Minibinder mutations against an archaeal DUF86 protein

The binder covers a mostly helical surface of an archaeal DUF86 domain-containing protein, where aromatic and aliphatic side chains lie among acidic ones.

Target sequence: MQESLNNAREELKRVNHMIYVSLKYTRTVDVLINIIGVMIDFYDFVMEALLKQAVEKELIDEKPVSPRERGELIKKLFEDEIINDNIDLYFLLRKLSKSNPEREQEYRRHVTMISYIDNQKELVNIDIISEYYAFQKEFLVYVSSMLLQTENN

Starting binder: GLSAEERERRADIRMQIDVLQSFLAIFQRHLEKAKEKMTDEEERDEIVELLEQIIADIKEEIRELEEQLQ

Modelled complex:
Amino acid sequence: MQESLNNAREELKRVNHMIYVSLKYTRTVDVLINIIGVMIDFYDFVMEALLKQAVEKELIDEKPVSPRERGELIKKLFEDEIINDNIDLYFLLRKLSKSNPEREQEYRRHVTMISYIDNQKELVNIDIISEYYAFQKEFLVYVSSMLLQTENN
Amino acid sequence: GLSAEERERRADIRMQIDVLQSFLAIFQRHLEKAKEKMTDEEERDEIVELLEQIIADIKEEIRELEEQLQ
Repeated sequence: MQESLNNAREELKRVNHMIYVSLKYTRTVDVLINIIGVMIDFYDFVMEALLKQAVEKELIDEKPVSPRERGELIKKLFEDEIINDNIDLYFLLRKLSKSNPEREQEYRRHVTMISYIDNQKELVNIDIISEYYAFQKEFLVYVSSMLLQTENN
Repeated sequence: GLSAEERERRADIRMQIDVLQSFLAIFQRHLEKAKEKMTDEEERDEIVELLEQIIADIKEEIRELEEQLQ
């Protein structure tokens, strides 16, 4: 559980570096795609911590194999709006990572990744990916607090 | 009248404002939930401070985009 949260924290440091250093010097859709990949890794570690606690508390026997099953199980077990909104972002990030995006304004401040998810246009630019990062900062603080509280109470 | 290029630029800006307003609404709900649910004062204050900064940054970004429509 704590090892998983430490790994998540390390991935979030990588996200920060890629947004504020790498993307500043190389404004490409490839960098945006790479950031999304690290964001997915962050969520995988946080979800691992949540599911390990659920196994320890005997709420489930073992964690599911597929990412979709893991996300849906977490929503069912915790019934928490902050967790649910982050799991929804996790699902979106995974769909974006598998998309074949269009690329606009590479090497410029307004570099944009454009994907169509479920017939809806999804844009990822520097500002939007910074909001995804804000979600992840909140989530790490929230889950860390929640899991430590259950250990002490 | 506005050119087709200018109308497209304005539409793109409006789309980004709509996305940011959606994020803003979510973070505002999270802020209210943290204030209601969390009992440990230090942990609650940490996440409240983080959320208030996130909300302020989004509001400023929206204002800047709205100025580009003027």

This 70-residue minibinder meets the target with two helices and their connecting loop. Positions up to 70 below belong to the binder, and higher numbers to the target. Structures and binding changes alike are computed, not measured in the lab. Each mutant is made from, and compared with, the best design so far.

1. I to L at position 26 and E to Y at position 46: predicted binding worsens greatly. I26 in helix 1 rests against target D85 and F135, and E46 in helix 2 against V141. The mutant cannot be placed reliably, so either leucine's different branching or tyrosine's bulk could be responsible. The starting design stays.

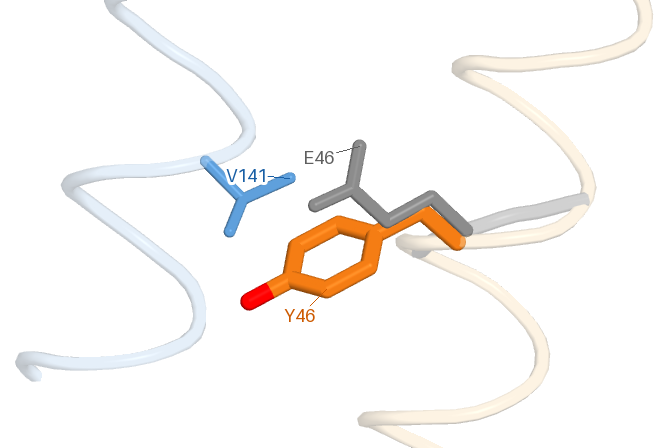
E to Y at position 46 near target V141, overlaid on the earlier pose, with the old side chain gray, the new one orange and the target blue. Only one of the repeated predictions is pictured each time, with dashes for its possible hydrogen bonds; only those that persist from model to model count as bonds in the text.

2. With V to F at position 19, F to N at 23 and E to Q at 43, the mutant is predicted to bind far worse. V19 touches target I128, F23 lies against E131, Y132 and F135, and E43 hydrogen-bonds to S145 and Q149. Trading a ring among aromatic neighbours for a small amide is a plausible cost, though not isolated here. None is kept.

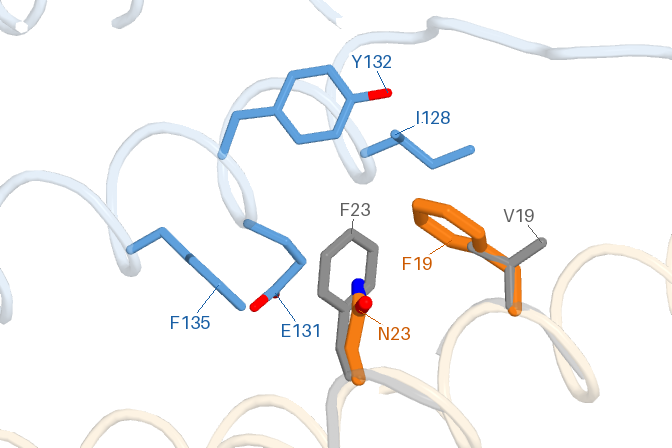
F to N at position 23 and V to F at 19, overlaid on the earlier pose near target I128, E131, Y132 and F135.

3. The modelled effect of F to K at position 27, I to R at 47 and I to V at 54 is strongly negative. F27 covers target A134 and F135, I47 meets E138, V141 and Y142, and I54 touches A134. Two charges enter largely nonpolar contacts, where shedding water may be costly. The set is dropped.

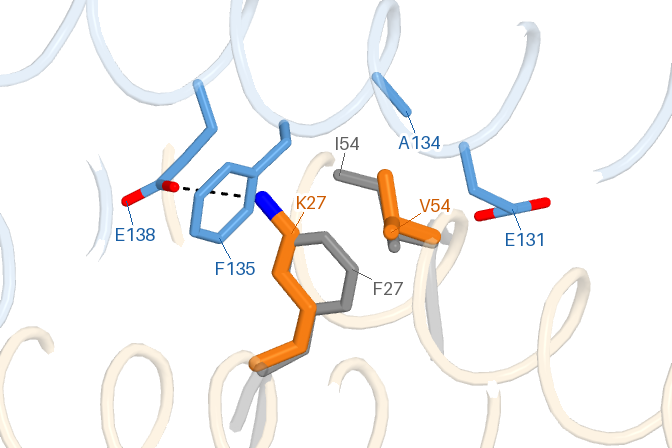
F to K at position 27 and I to V at 54, with target E131, A134, F135 and E138.

4. H to K at position 30 gives a large decrease in computed binding. H30 in helix 1 nestles against target I82 and F135 while hydrogen-bonding to both D85 and E138. Lysine complements those acids in charge, but probably cannot replace a flat ring with two bonding nitrogens. Histidine stays.

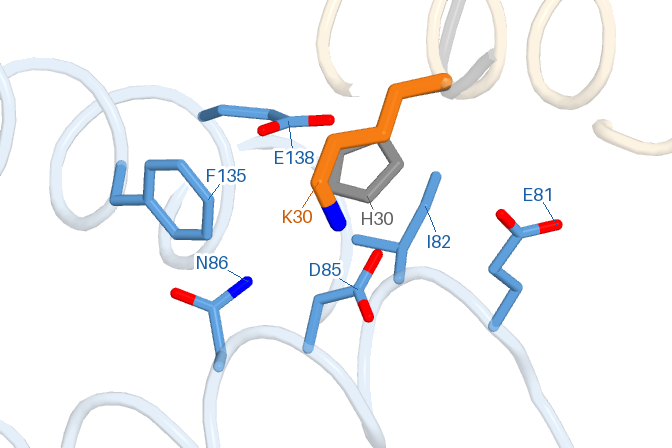
H to K at position 30, overlaid on the earlier pose among target I82, D85, F135 and E138.

5. D to T at position 40, E to Y at 43 and I to K at 47 are predicted to reduce binding sharply. Loop residue D40 only grazes target Q149, so more may be at stake in E43's hydrogen bonds and I47's nonpolar contact with V141 and Y142. Both mutants with a charge at 47 fare badly, though neither tests it alone. All three mutations are discarded.

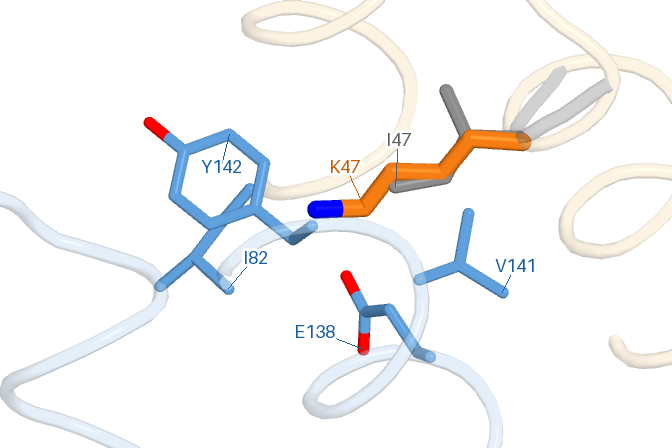
I to K at position 47, overlaid on the earlier pose near target E138, V141 and Y142.

6. For E to K at position 46, L to G at 50 and I to V at 58, the computed verdict is detrimental. The original helix 2 residues touch target V141, K137 and E131, respectively. The mutant sits differently, with K46 brushing N152, G50 brushing L148 and V58 lacking a steady partner. Lost side-chain bulk and glycine's flexibility may both contribute. The starting design stays.

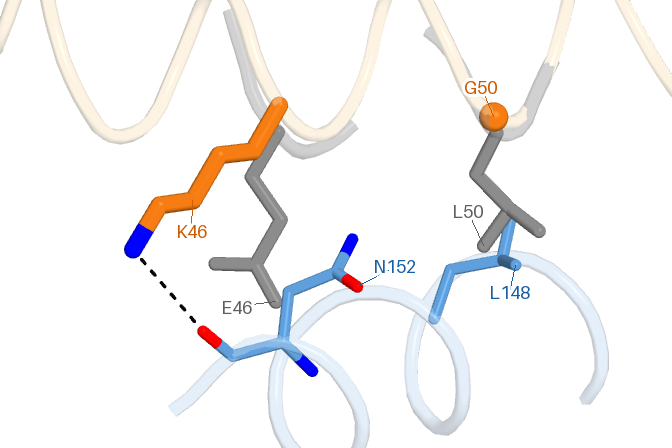
E to K at position 46 and L to G at 50 near target L148 and N152, with the old binder overlaid on the new pose.

7. F to A at position 23, E to D at 41 and I to V at 54: predicted binding is much worse. E41 has no steady target partner, and valine trims just one carbon beside A134. Removing the F23 ring from Y132 and F135 seems the likeliest cause, but there is no dependable model of this complex. None is kept.

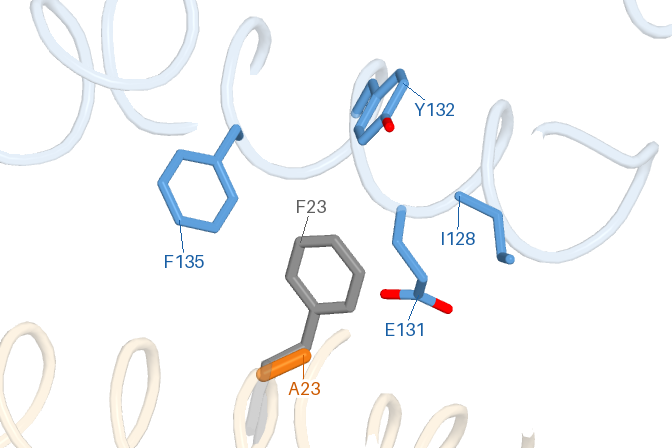
F to A at position 23, overlaid on the earlier pose near target E131, Y132 and F135.

8. With H to S at position 30, E to F at 46 and L to N at 50, the mutant is expected to bind far worse. Serine is probably too short to span target D85 and E138 as histidine does. The changes facing V141 and K137 may add to the loss. The set is dropped.

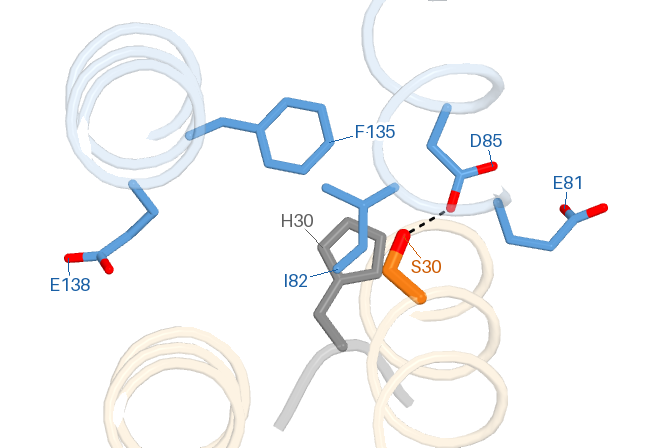
H to S at position 30, with target I82, D85, F135 and E138.

9. The predicted effect of K to V at position 37 and E to K at 43 is positive. Position 37, at the end of helix 1, swaps a glancing contact with target D80 for one with Y142. K43 still leans on S145 but lacks glutamate's hydrogen bonds, while binder K33 gains a salt bridge to D80 and contact with I82. The benefit may therefore be partly indirect. Both mutations carry forward.

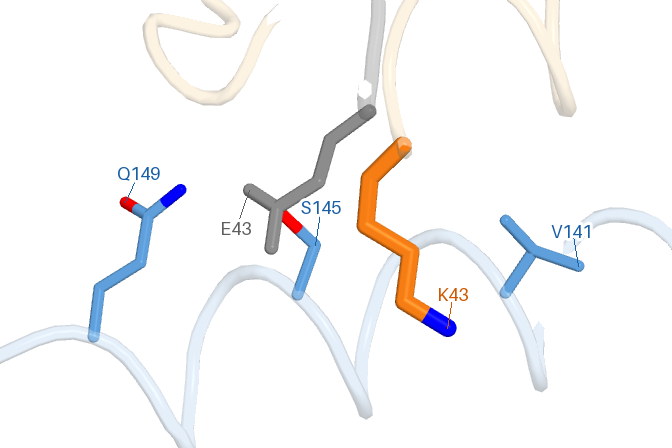
E to K at position 43, with target V141, S145 and Q149.

10. K to I at position 33, V back to K at 37 and L to H at 50 increase computed binding. I33 gives up the D80 salt bridge and lies against target E81 and I82, while K37 makes no lasting contact. Where leucine touched K137, H50 also reaches A134 and E138 and hydrogen-bonds to the A134 backbone. That may outweigh the lost contacts of I26 with D85 and I47 with E138, although no mutation is isolated. This becomes the best design so far.

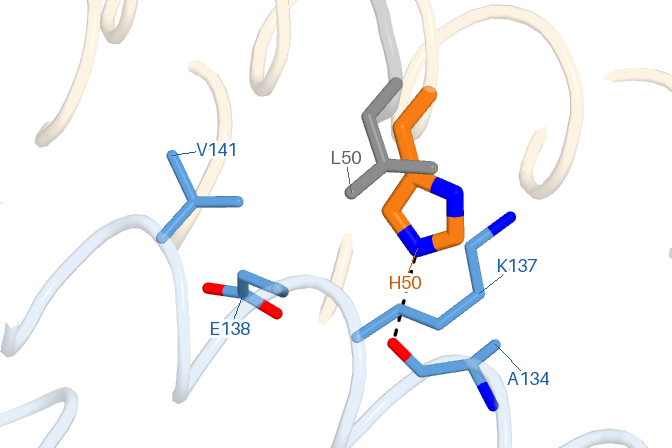
L to H at position 50, with target A134, K137, E138 and V141.

11. D to K at position 12, H to S at 30 and K to I at 43 are predicted to weaken binding greatly. D12 in helix 1 lies near target E104 and pairs with K121, so lysine could exchange one repulsion for another. K43 lies along V141, S144 and S145, a partly polar patch. Losing histidine's two-way bridge is again a suspect. None is kept.

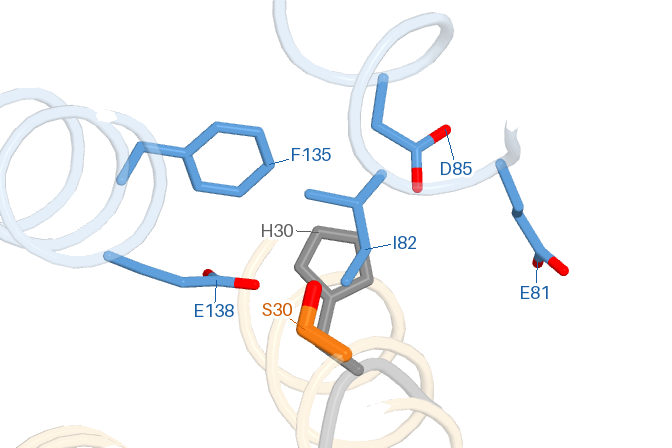
H to S at position 30, overlaid on the earlier pose among target I82, D85, F135 and E138.

12. For F to V at position 23 and I to F at 26, the modelled verdict is strongly detrimental. Both original residues touch target F135, and F23 also reaches E131 and Y132. A ring one helical turn along apparently cannot substitute and may crowd the site, though the mutant's placement is uncertain. Both mutations are discarded.

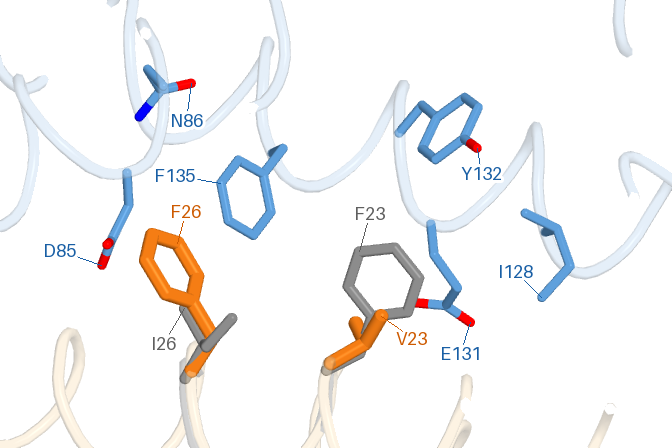
F to V at position 23 and I to F at 26, overlaid on the earlier pose near target D85, E131, Y132 and F135.

13. R to N at position 29 and I to R at 33: predicted binding falls steeply. R29 in helix 1 forms a salt bridge with target E81, which short, neutral asparagine cannot make. Arginine at 33 may fit poorly against E81 and I82, but lysine was accommodated there, so charge alone is an unlikely explanation. Neither is kept.

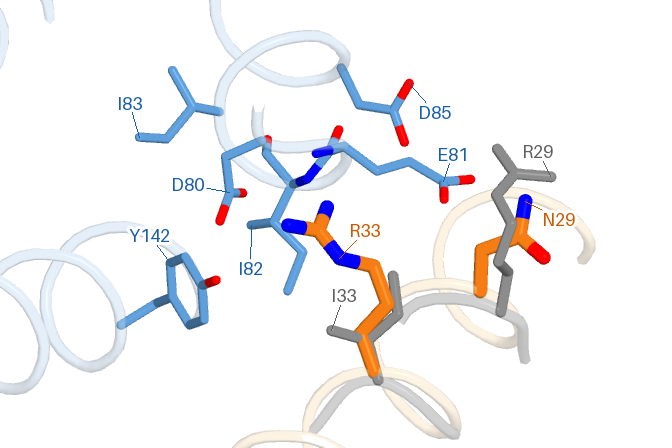
R to N at position 29 and I to R at 33, overlaid on the earlier pose near target D80, E81, I82 and D85.

14. With L to F at position 51, the mutant is predicted to bind far worse. Either side chain touches target E138 from helix 2, but in the mutant H30 loses its hydrogen bond and packing with E138, and K43 leaves V141. New contacts, H50 bonding to E138 and M15 touching E122, apparently do not compensate. The larger ring probably disturbs the arrangement around H30, and leucine stays.

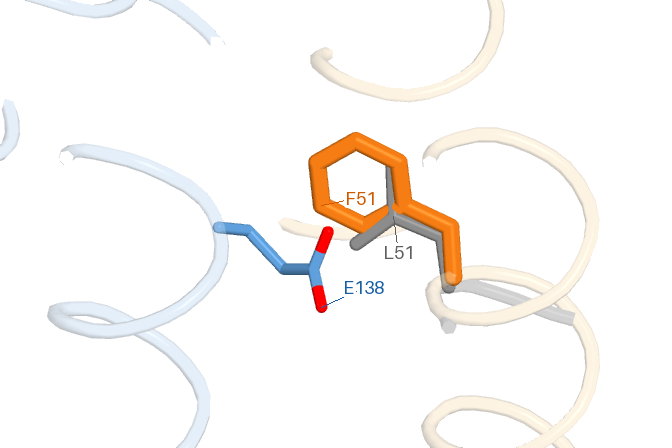
L to F at position 51, with target E138.

15. The computed effect of I to V at position 54 is positive. Both residues touch target A134, so the contacts do not explain the gain; a smaller side chain may simply fit more easily. This suggests that mutants 3 and 7 suffered from their other mutations, although their background differed. V54 carries forward.

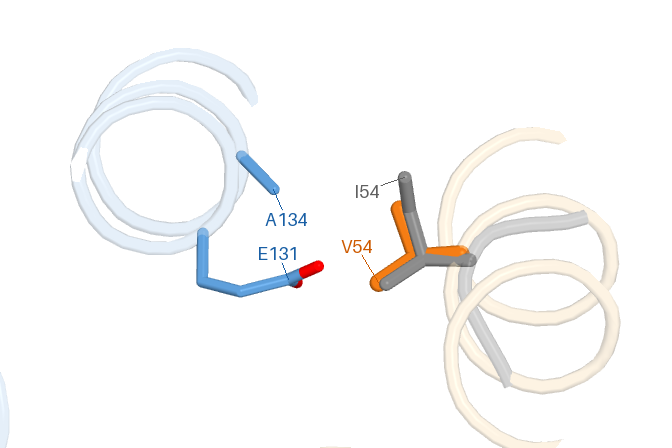
I to V at position 54, with target E131 and A134.

16. L to K at position 20 and V to L at 54 give a large decrease in predicted binding. Helix 1 residue L20 only skims target E131, whereas K20 forms a salt bridge with it. L54 still touches A134, and binder E61 is no longer close to the like-charged D127. These contacts do not explain the loss; burying lysine or crowding position 54 might. Neither is kept.

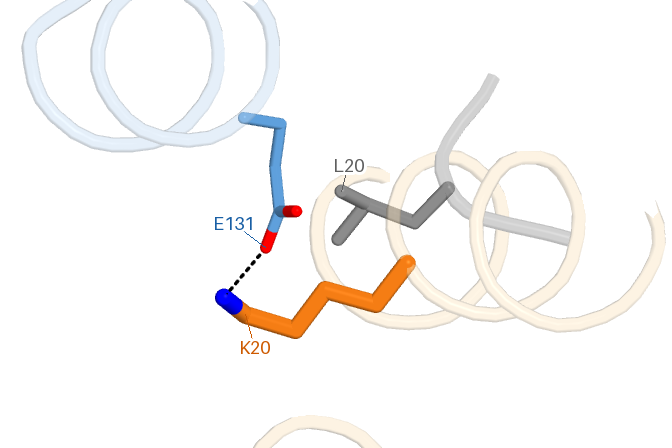
L to K at position 20, with target E131.

17. F to M at position 27 and E to M at 61 are predicted to leave binding about the same. M27 preserves contact with target A134 and F135, and M61 rests against D127 and E131 without glutamate's repulsion, but F23 loses contact with F135. Both mutations may be harmless, or their effects may cancel. The best design so far stays.

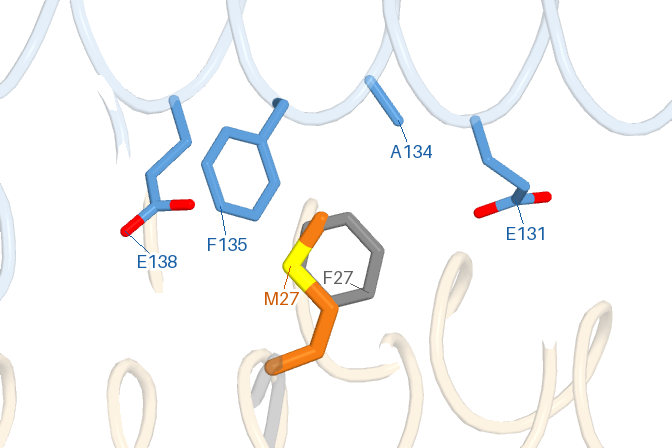
F to M at position 27, with target E131, A134, F135 and E138.

The best design overall is mutant 15, predicted to bind far better than the start, with a confidently modelled interface. It carries K to I at position 33, E to K at 43, L to H at 50 and I to V at 54.

Final binder: GLSAEERERRADIRMQIDVLQSFLAIFQRHLEIAKEKMTDEEKRDEIVEHLEQVIADIKEEIRELEEQLQ

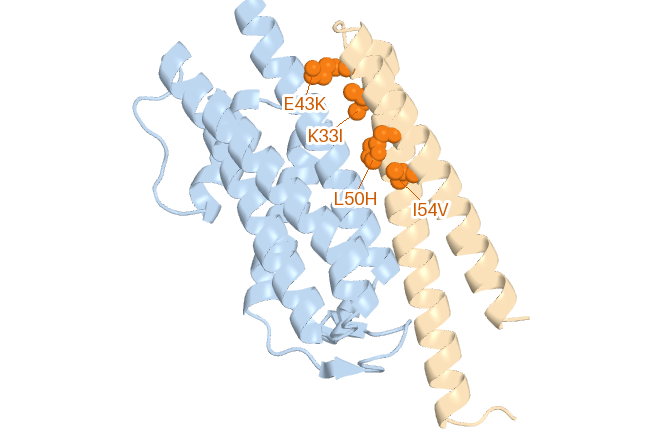
The final complex, with the target pale blue, the binder pale orange and side chains that differ from the start as orange spheres.

The predictions favor a nonpolar face on helix 1 around target F135, with a ring at 23, isoleucine at 26 and phenylalanine, or perhaps methionine, at 27. Beside it they favor histidine at 30, bridging target D85 and E138, where lysine is no substitute. On helix 2, single mutations support leucine over phenylalanine at 51 and valine over isoleucine at 54.

Combined mutations give weaker support to R29 paired with target E81, I33 against I82, K43 along S145, a nonpolar residue at 47 against V141 and Y142, and H50 bonded to the A134 backbone. The predictions argue against shrinking 23 or 30, adding bulk at 51 or 54, and placing positive charges at 20, 27 or 47 merely because the target's surface is acidic.